# Reading a nanobody interface on a bacterial PD-(D/E)XK protein

Our target is a bacterial protein containing a PD-(D/E)XK endonuclease-like domain, and the chain we are looking at may be just one domain of it. The site spans strands, loops and several helices, with a mix of aromatic, polar and charged side chains.

Here is the target: MKKKEDKKSPPYISVSQVRTYLQCGMKYYFRYFEKIQTSPTGPMIRGSSVDKAANDHFDIKADNGFGLKRNDFIDLAVSEHDYNADNAEMDITKQTSRDRLAEISKKYHVTHAQELTPLSKNAVQLKINGDIGLDIPVLGFADLITKDGVVIDNKVRKQNRVNDLTKDIQLVTYADVGNFNKVGIALVTDNKNPKAEIYTAQISDSSKTLVRERIKSVRNGIKKNVFLPAPEGSWYCSEKWCSFWNICPYGDG

And here is the starting nanobody: QVQLQESGGGLVQPGGSLRLSCAASGFRFGDDILSWVRQAPGEGREWVSSITWDDDFMYYADSVKGRFTIARDNVKNTLYLLMDSLKSDDTAVYYCARTIFELEIASWGQGTQVTVSS

Predicted structure:
């Protein structure tokens, strides 16, 4: 059956596509070429739920100088979470996840939501549609551009640390396309007693160039139908961590 | 609260047309990638069409290209699938799917049945 010949990658490239391809070309193939939909995980919906509440908060703050009240912020995040949790592959019970999300949202609201100020209304979920010398555009959303010109990405993760931001494909790409030179992560830890930190870095022209070249290489591999599996021994290449395990020739497929 | 609800399905003869609707409540989907996915009896889910935020890009499965049109109305918070020149192969339950930006994984509603038969 020649189903592969009838499928195409999206007519744009995103940071999510690049990260997925670099992690595992077979995962990219199933998700973006074959368009197989999968359920989100508990951590994914907790992170996205905070993002949605933050978007509304900063939309209002950009207009009024103040955002959502704490309880309204938390209620918005919980509503988003509860809607998605019923269809998710949860790591913990729905009730425990909701309670954790409420604490994460509260922490975000009393810290990052108060400290960060949008550059303008248009700097909240800033649409990225850029040309880095590819045959297709780079698309994305930057979570927030601050008044000081910092490109912010919100992160909810277990550990209170970040990798080298000067090599972060998402932040550097958004800084490049949007013509910004400072980036940051507004982090809240995914646990019962969340901690919050903002990590920032300056982005050089050489960082922008290196990330552009990485994206161009990924696009070239996609165009040539090169879908290499994850490196042998990768923890995410397993039944527990890969949604495509049962159909992948390198899994149980 | 946050919901997706599909409607507009029905029985139609080959060559006919239908308009599917997906009403969203409890969230603004203008900053989401939205999709239609369908499932025929005894088959897996098949991606049909997607639209990026603010109508920047619309794209389609080859099986429906030129016959189906995806659109959305951010004022009504509603996603549409306009289906023309329907074929028996289009018979399926059609689902509105929400793809969270940075994540290509979506949740979906209860679906609406489209049946194309003479």
């Amino acid at each position: 059956m020649k189903k592969k010949e009838d499928k195409k990658s999206p007519p744009y490239i995103s940071v999510s596509q690049v990260r997925t391809y670099l992690q595992c070309g077979m995962k990219y193939y199933f998700r973006y070429f074959e368009k197989i939909q999968t359920s989100p995980t508990g951590p994914m919906i907790r992170g996205s739920s905070v993002d949605k509440a933050a978007n509304d908060h900063f939309d209002i703050k950009a207009d009024n100088g103040f955002g959502l009240k704490r309880n309204d912020f938390i209620d918005l995040a919980v509503s988003e979470h509860d809607y998605n949790a019923d269809n998710a592959e949860m790591d913990i019970t729905k009730q425990t996840s909701r309670d954790r999300l409420a604490e994460i949202s509260k922490k975000y609201h009393v810290t990052h939501a108060q400290e960060l100020t949008p550059l303008s209304k248009n700097a909240v979920q800033l649409k990225i549609n850029g040309d880095i010398g590819l045959d297709i555009p780079v698309l994305g959303f930057a979570d927030l551009i601050t008044k000081d010109g910092v490109v912010i990405d919100n992160k909810v993760r277990k550990q209170n640390r970040v990798n080298d931001l000067t090599k972060d494909i998402q932040l550097v790409t958004y800084a490049d396309v949007g013509n910004f030179n400072k980036v940051g992560i507004a982090l809240v830890t995914d646990n019962k007693n969340p901690k919050a930190e903002i990590y920032t870095a300056q982005i050089s022209d050489s960082s922008k160039t290196l990330v552009r070249e990485r994206i161009k290489s990924v696009r070239n591999g996609i165009k040539k139908n090169v879908f290499l599996p994850a490196p042998e021994g990768s923890w995410y290449c397993s039944e527990k961590w890969c949604s495509f395990w049962n159909i992948c020739p390198y899994g149980d497929g | 609260q946050v919901q997706l609800q599909e409607s507009g399905g029905g029985l139609v003869q080959p060559g006919g047309s239908l308009r599917l609707s997906c009403a969203a409540s409890g969230f603004r989907f203008g900053d989401d990638i939205l999709s239609w996915v369908r499932q025929a009896p005894g088959e897996g889910r098949e991606w049909v069409s997607s639209i990026t935020w603010d109508d920047d890009f619309m794209y389609y499965a080859d099986s429906v290209k030129g016959r189906f049109t995806i659109a959305r109305d951010n004022v009504k918070n509603t996603l549409y699938l306009l289906m023309d020149s329907l074929k028996s192969d289009d018979t399926a339950v059609y689902y509105c799917a929400r793809t969270i930006f940075e994540l290509e994984i979506a949740s979906w509603g209860q679906g609406t049945q489209v049946t194309v038969s003479s």

Numbering runs sequentially along each chain, without an antibody scheme. All the structures and outcomes you will meet are predictions, untested by experiment.

In the starting model, the nanobody's CDR2 lies across the target's strands, with Trp53 against target Lys127, Leu139, Gly140 and Phe141. CDR1 makes salt bridges to target Lys52 and Asp59, while CDR3 reaches the helices carrying target Ser48, Glu80 and Asn84. We compare each mutant with the parent sequence, meaning the best design so far.

## 1. D31E + Y59K + I105V

We begin with D31E + Y59K + I105V, a far poorer predicted binder. In the parent sequence, Asp31 pairs with target Lys52, and Ile105 only grazes a target loop. Binder Tyr59 rests on target Pro10, Pro11, Tyr12 and Lys35, and hydrogen-bonds to that tyrosine. Putting lysine there removes a ring and brings like charges together, a plausible cost. But the mutant cannot be placed reliably on the target, and we cannot separate the three mutations.

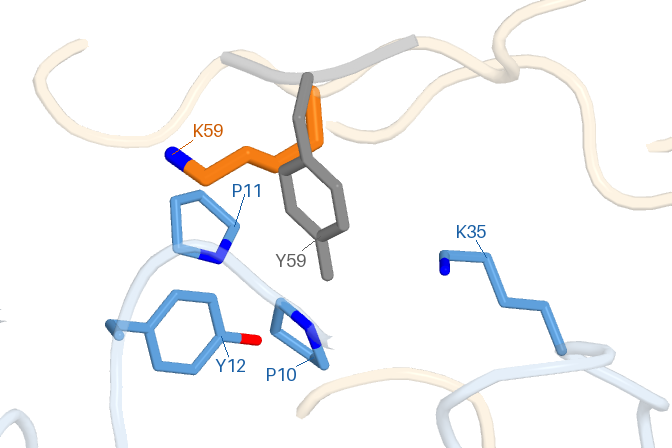
Y59K beside target Pro10, Pro11, Tyr12 and Lys35, with the old side chain in gray, the new one in orange and target residues in blue. These views use one predicted model apiece and draw its polar contacts as dashes; only those that persist from model to model count as bonds in the text.

## 2. F101I

F101I, in CDR3, gives a poorer predicted binder. Binder Phe101 has no consistent partner in the starting model, and the mutant's placement is uncertain, so the contacts do not explain this. Perhaps the loop accommodates a flat ring more easily than a branched side chain.

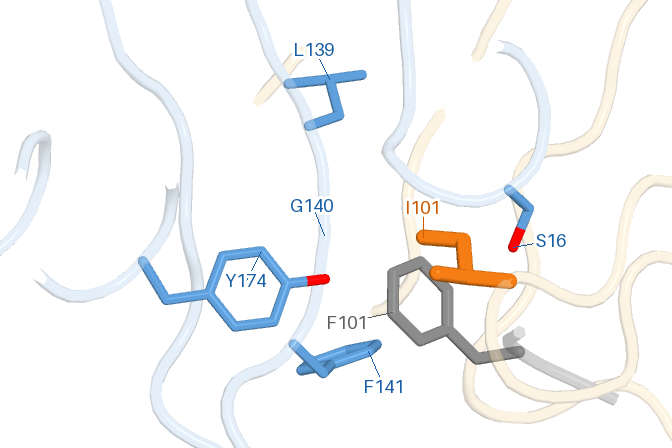
F101I with target Ser16, Leu139, Gly140, Phe141 and Tyr174.

## 3. S107D

With S107D we get a poorer predicted binder. Ser107, at the end of CDR3, hydrogen-bonds to target Asn84, whereas the aspartate version settles into no dependable pose. The same target helix carries Glu80, so added negative charge may be unwelcome here.

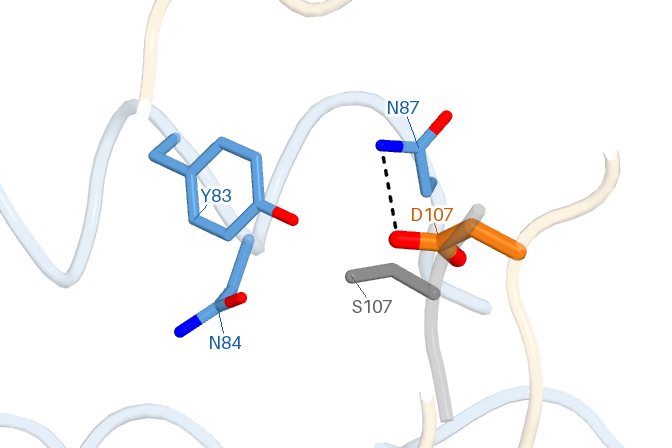
S107D near target Tyr83, Asn84 and Asn87.

## 4. F27K + D54E + F57V

The combination F27K + D54E + F57V is a much poorer predicted binder. In the parent sequence, Asp54 forms a salt bridge with target Lys127, Phe57 covers target Pro137 and Leu139, and binder Phe27 makes no lasting contact. Glutamate keeps the charge but lengthens the reach, and valine offers less nonpolar surface than phenylalanine. With no trustworthy model of this complex, any of the three could be responsible.

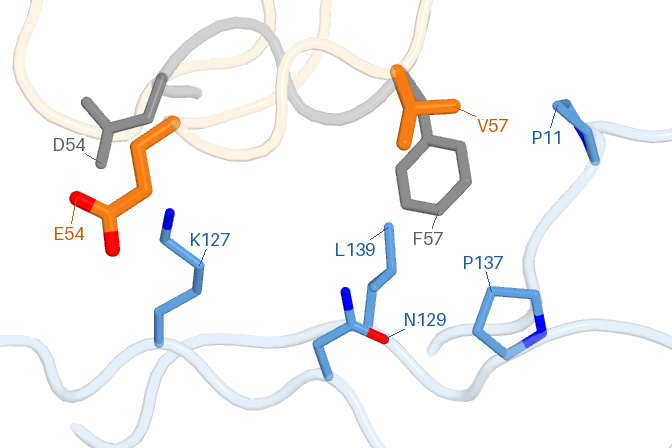
F57V and D54E, laid onto the parent sequence's pose, with target Pro11, Lys127, Asn129, Pro137 and Leu139.

## 5. F27H + F57M + F101E

Now take F27H + F57M + F101E, a poorer predicted binder. Of these three binder phenylalanines, only Phe57 has steady partners, target Pro137 and Leu139. Flexible methionine may cover that patch less well, and the other two mutations make their loops more polar. The mutant's position on the target is unresolved, and so is the cause.

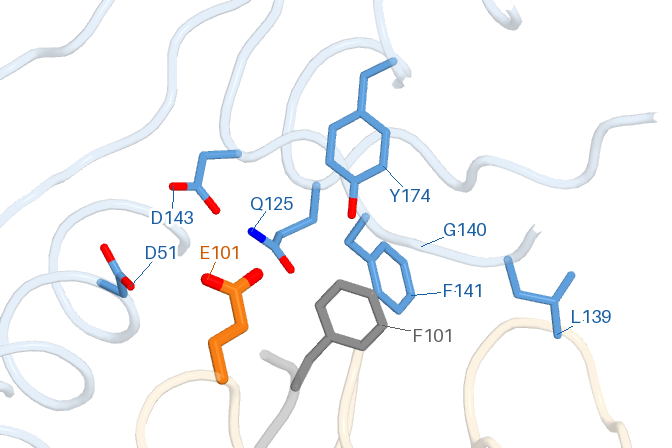
F101E, laid onto the parent sequence's pose, among target residues including Asp51, Gln125, Phe141 and Asp143.

## 6. W53Y + F57I + R98G

W53Y + F57I + R98G comes out as a far poorer predicted binder. Binder Trp53 and Phe57 both lean on the target surface around Leu139, and both become smaller. Glycine also removes the side chain with which binder Arg98 pairs with target Glu80. No reliable pose emerges, so lost packing and lost charge pairing are both reasonable suspects. The starting design is still our parent sequence.

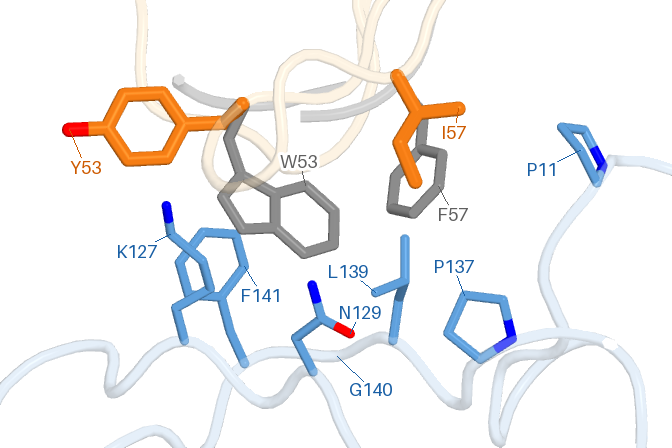
W53Y and F57I, laid onto the parent sequence's pose, with target residues including Lys127, Pro137, Leu139 and Phe141.

## 7. L103F

L103F makes a better predicted binder. Leu103, in CDR3, has no regular contact, but phenylalanine nestles against target Arg31, Tyr32 and Lys35, and its backbone hydrogen-bonds to that of target Thr38. A broad ring probably suits this surface, built from a tyrosine and the long carbon stems of two basic residues.

Elsewhere, binder Asp31 gains a hydrogen bond to target Gln125, binder Val37 meets target Gln37, and binder Phe57 reaches target Tyr12. We carry L103F forward.

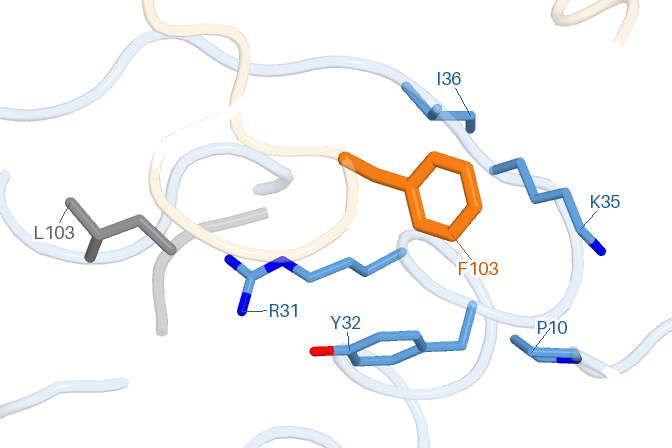
L103F, with the old binder laid onto the new pose, beside target Pro10, Arg31, Tyr32, Lys35 and Ile36.

## 8. I100S

I100S leaves us with a far poorer predicted binder. In the parent sequence, Ile100 sits against target Pro40, Ile45 and Ser48. Serine holds none of these contacts, and the backbone hydrogen bond between binder Phe103 and target Thr38 disappears too. That suggests nonpolar bulk here helps position the rest of CDR3.

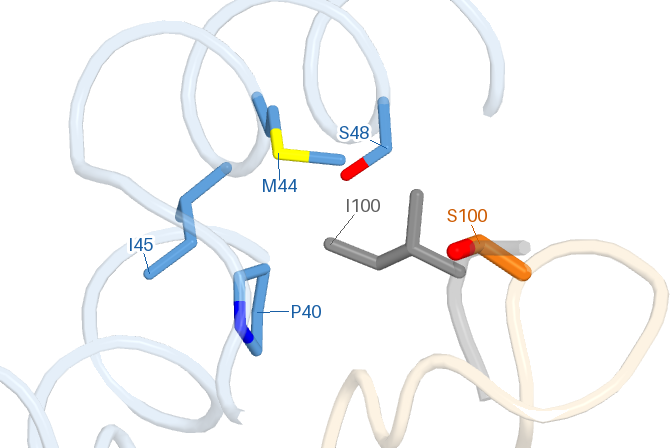
I100S with target Pro40, Met44, Ile45 and Ser48.

## 9. F29Q + I100Q + A106I

Together, F29Q + I100Q + A106I produce a much poorer predicted binder. Beforehand, binder Phe29 only brushes target Lys52, and binder Ala106 skims target Pro40, Asn84 and Asn87. Afterwards, the complex is too uncertain to read. Replacing binder Ile100 with a polar residue echoes the previous mutant, although the other two mutations may contribute.

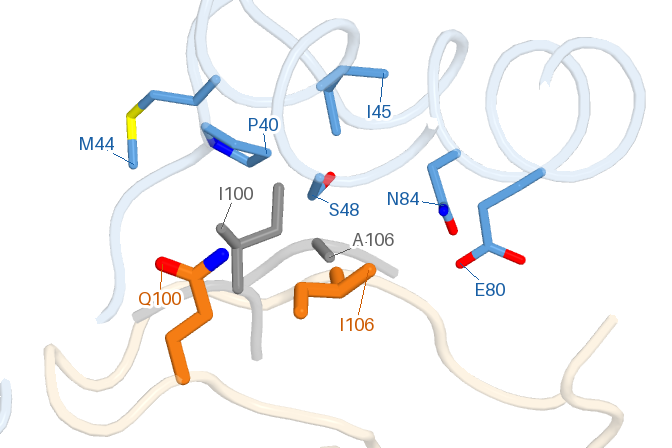
I100Q and A106I with target Pro40, Met44, Ile45, Ser48, Glu80 and Asn84.

## 10. E104V

E104V is a far better predicted binder. Glu104, in CDR3, lies against target Arg31 and Met44 and forms a salt bridge with the arginine. Valine gives up that bridge and rests on target Arg31 and Pro40. Meanwhile, binder Phe101 picks up target Ser16, and binder Ile100 lets go of target Ile45 and Ser48.

Why might losing a salt bridge help? Burying a carboxylate means stripping away its water, and in these partly nonpolar surroundings the ion pair may not repay that cost. E104V joins the parent sequence.

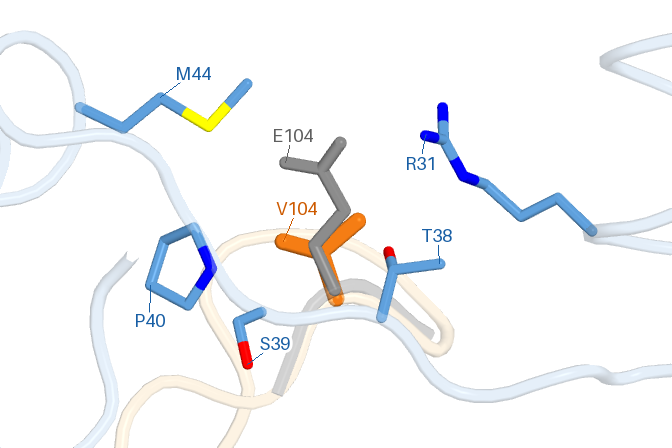
E104V beside target Arg31, Thr38, Ser39, Pro40 and Met44.

## 11. D31T + D56K + S107R

From D31T + D56K + S107R we obtain a better predicted binder. In CDR1, Thr31 stays against target Phe141 but drops the hydrogen bond to target Gln125. In CDR2, Lys56 only grazes target Asn129, whose hydrogen bond passes from binder Asp56 to Asp54. Binder Arg107 keeps serine's contact with target Tyr83 and hydrogen-bonds to it in place of Asn84.

Target Lys52 loses its salt bridge with binder Asp32, but also its close approach to the like-charged binder Arg98. The nanobody becomes less negative overall, which may help, though no single mutation can take the credit. All three go forward.

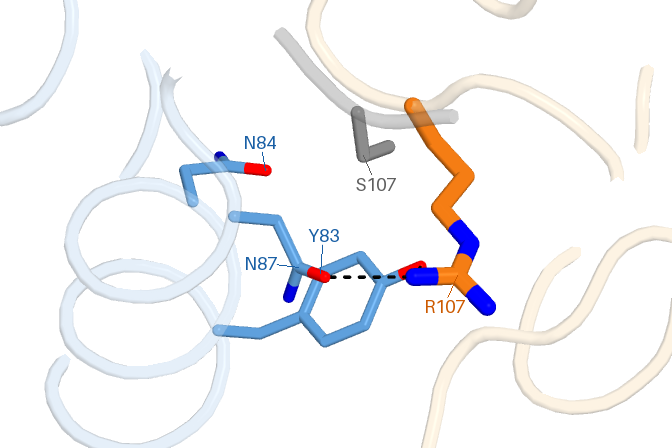
S107R with target Tyr83, Asn84 and Asn87.

## 12. E102L

E102L yields a far poorer predicted binder. Glu102, in CDR3, hydrogen-bonds to target Tyr12, Ser14 and Tyr32, while leucine makes only glancing contact with target Tyr12 and Arg31. Binder Tyr59 and Asp54 also lose their hydrogen bonds, binder Thr52 leaves target Leu139, and binder Arg98 again approaches target Lys52.

Compare this with E104V. Both replace a glutamate with a nonpolar residue, but this glutamate faces a cluster of hydroxyl groups, which probably compensates it well for lost water.

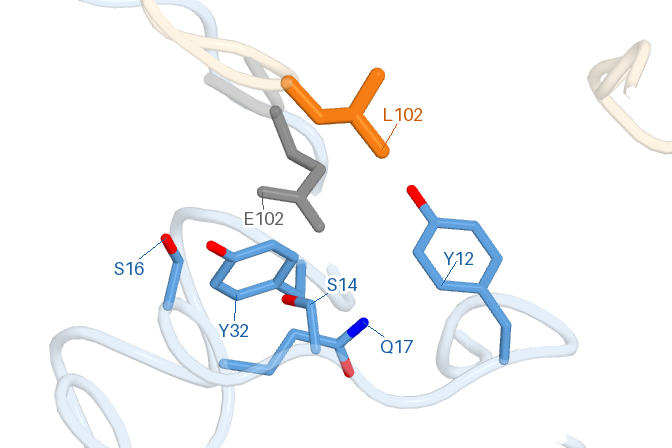
E102L among target Tyr12, Ser14, Ser16, Gln17 and Tyr32.

## 13. A106R

A106R is a comparable predicted binder. Where binder Ala106 hardly reaches the target, arginine forms a salt bridge with target Glu80 and lies against Asn84. However, binder Asp54 loses its hydrogen bond to target Asn129. The new contacts may only offset the cost of ordering a long, flexible side chain. The parent sequence keeps alanine.

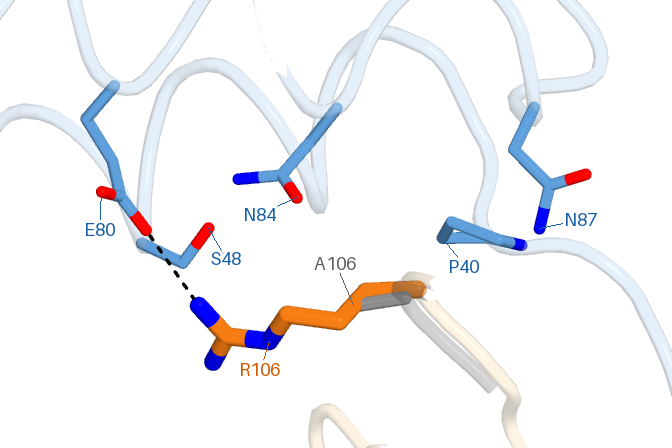
A106R with target Pro40, Ser48, Glu80, Asn84 and Asn87.

## 14. R107I

As a predicted binder, R107I is about level with the parent sequence. Isoleucine gives up arginine's hold on target Tyr83 and merely brushes Asn84. Binder Thr52, Asp54 and Phe101 also lose contacts, with target Leu139, Asn129 and Ser16 respectively. Apparently these interactions are dispensable, which cautions us against crediting the earlier triple mutant's gain to arginine. The parent sequence is unchanged.

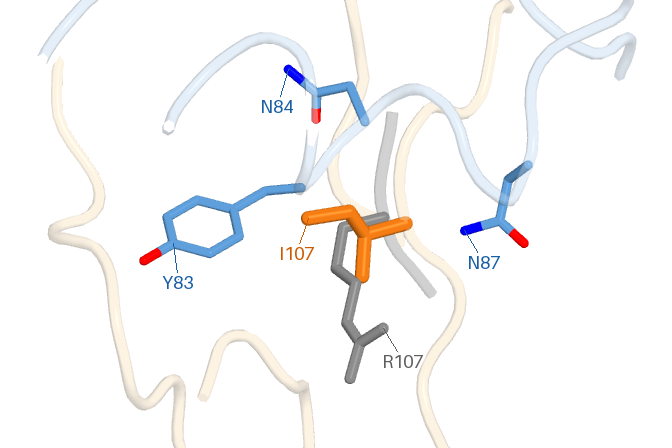
R107I near target Tyr83, Asn84 and Asn87.

## 15. F101Y + F103H + R107K

F101Y + F103H + R107K proves a poorer predicted binder. Binder Tyr101 keeps target Ser16 and Met44 but loses Arg31. Binder His103 retains phenylalanine's contacts and adds a hydrogen bond to target Gln37. Binder Lys107 shifts its hydrogen bond from target Tyr83 to Asn87, and binder Asp54 loses its bond to target Asn129.

So the interface still looks well connected. The more polar rings may be costlier to bury, but this mutant does not isolate either one.

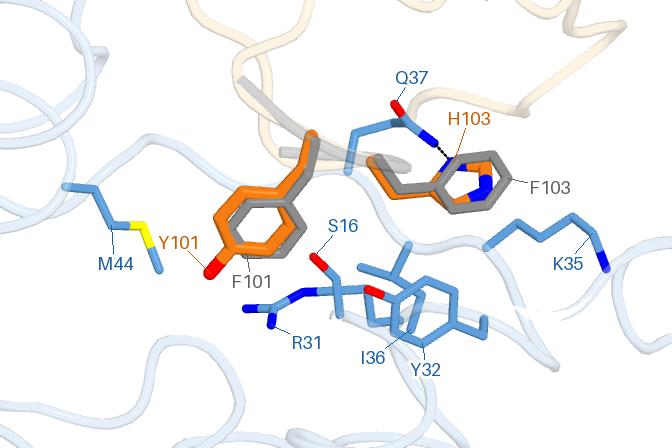
F103H and F101Y with target residues including Ser16, Arg31, Tyr32, Lys35, Gln37 and Met44.

## 16. T31Q

T31Q gives an essentially equivalent predicted binder. Both threonine and glutamine at this CDR1 position rest on target Phe141, suggesting some freedom in side-chain length. Hydrogen bonds from binder Asp54 to target Asn129 and from binder Arg107 to target Tyr83 drop out at no evident cost. We keep threonine.

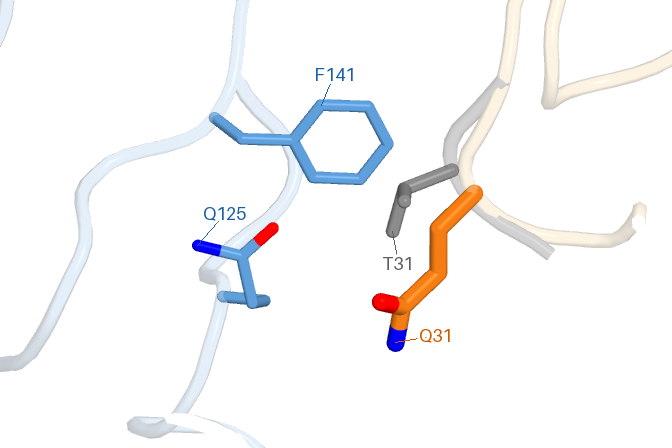
T31Q beside target Gln125 and Phe141.

## What this target wants from a binder

The best design in the series is mutant 11, which carries D31T + D56K + L103F + E104V + S107R relative to the start. It is a far better predicted binder than the starting nanobody, and its interface is modelled with confidence.

Here is its sequence: QVQLQESGGGLVQPGGSLRLSCAASGFRFGTDILSWVRQAPGEGREWVSSITWDDKFMYYADSVKGRFTIARDNVKNTLYLLMDSLKSDDTAVYYCARTIFEFVIARWGQGTQVTVSS

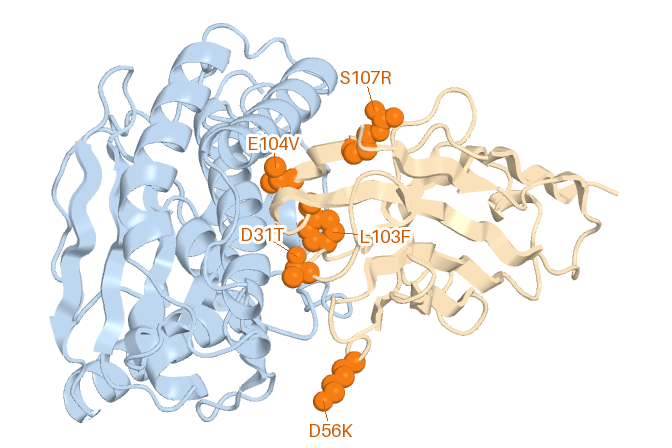
The whole final complex, with the target in pale blue, the binder in pale orange and the side chains that differ from the start as orange spheres.

The predictions favor a largely nonpolar CDR3 built around one well-paired charge. Binder Ile100 and Val104 meet target Pro40, Phe101 lies on target Ser16, Arg31 and Met44, and binder Phe103 covers target Arg31, Tyr32 and Lys35. Among them, binder Glu102 hydrogen-bonds to target Tyr12, Ser14 and Tyr32, while the backbone at binder positions 103 and 105 pairs with target Thr38.

They also favor keeping the CDR2 aromatics Trp53, Phe57 and Tyr59, along with binder Arg98 opposite target Glu80, although that evidence comes only from combined mutations. There is more latitude at binder position 31, which accepts threonine or glutamine, at 106, which accepts alanine or arginine, and at 107, which accepts arginine or isoleucine.

On the binder, the predictions argue against a polar residue at 100, isoleucine at 101, leucine at 102 or 103, glutamate at 104 and aspartate at 107. Above all, they favor matching each side chain to its surroundings: nonpolar groups against the target's nonpolar surfaces, and a carboxylate where its hydroxyl groups gather.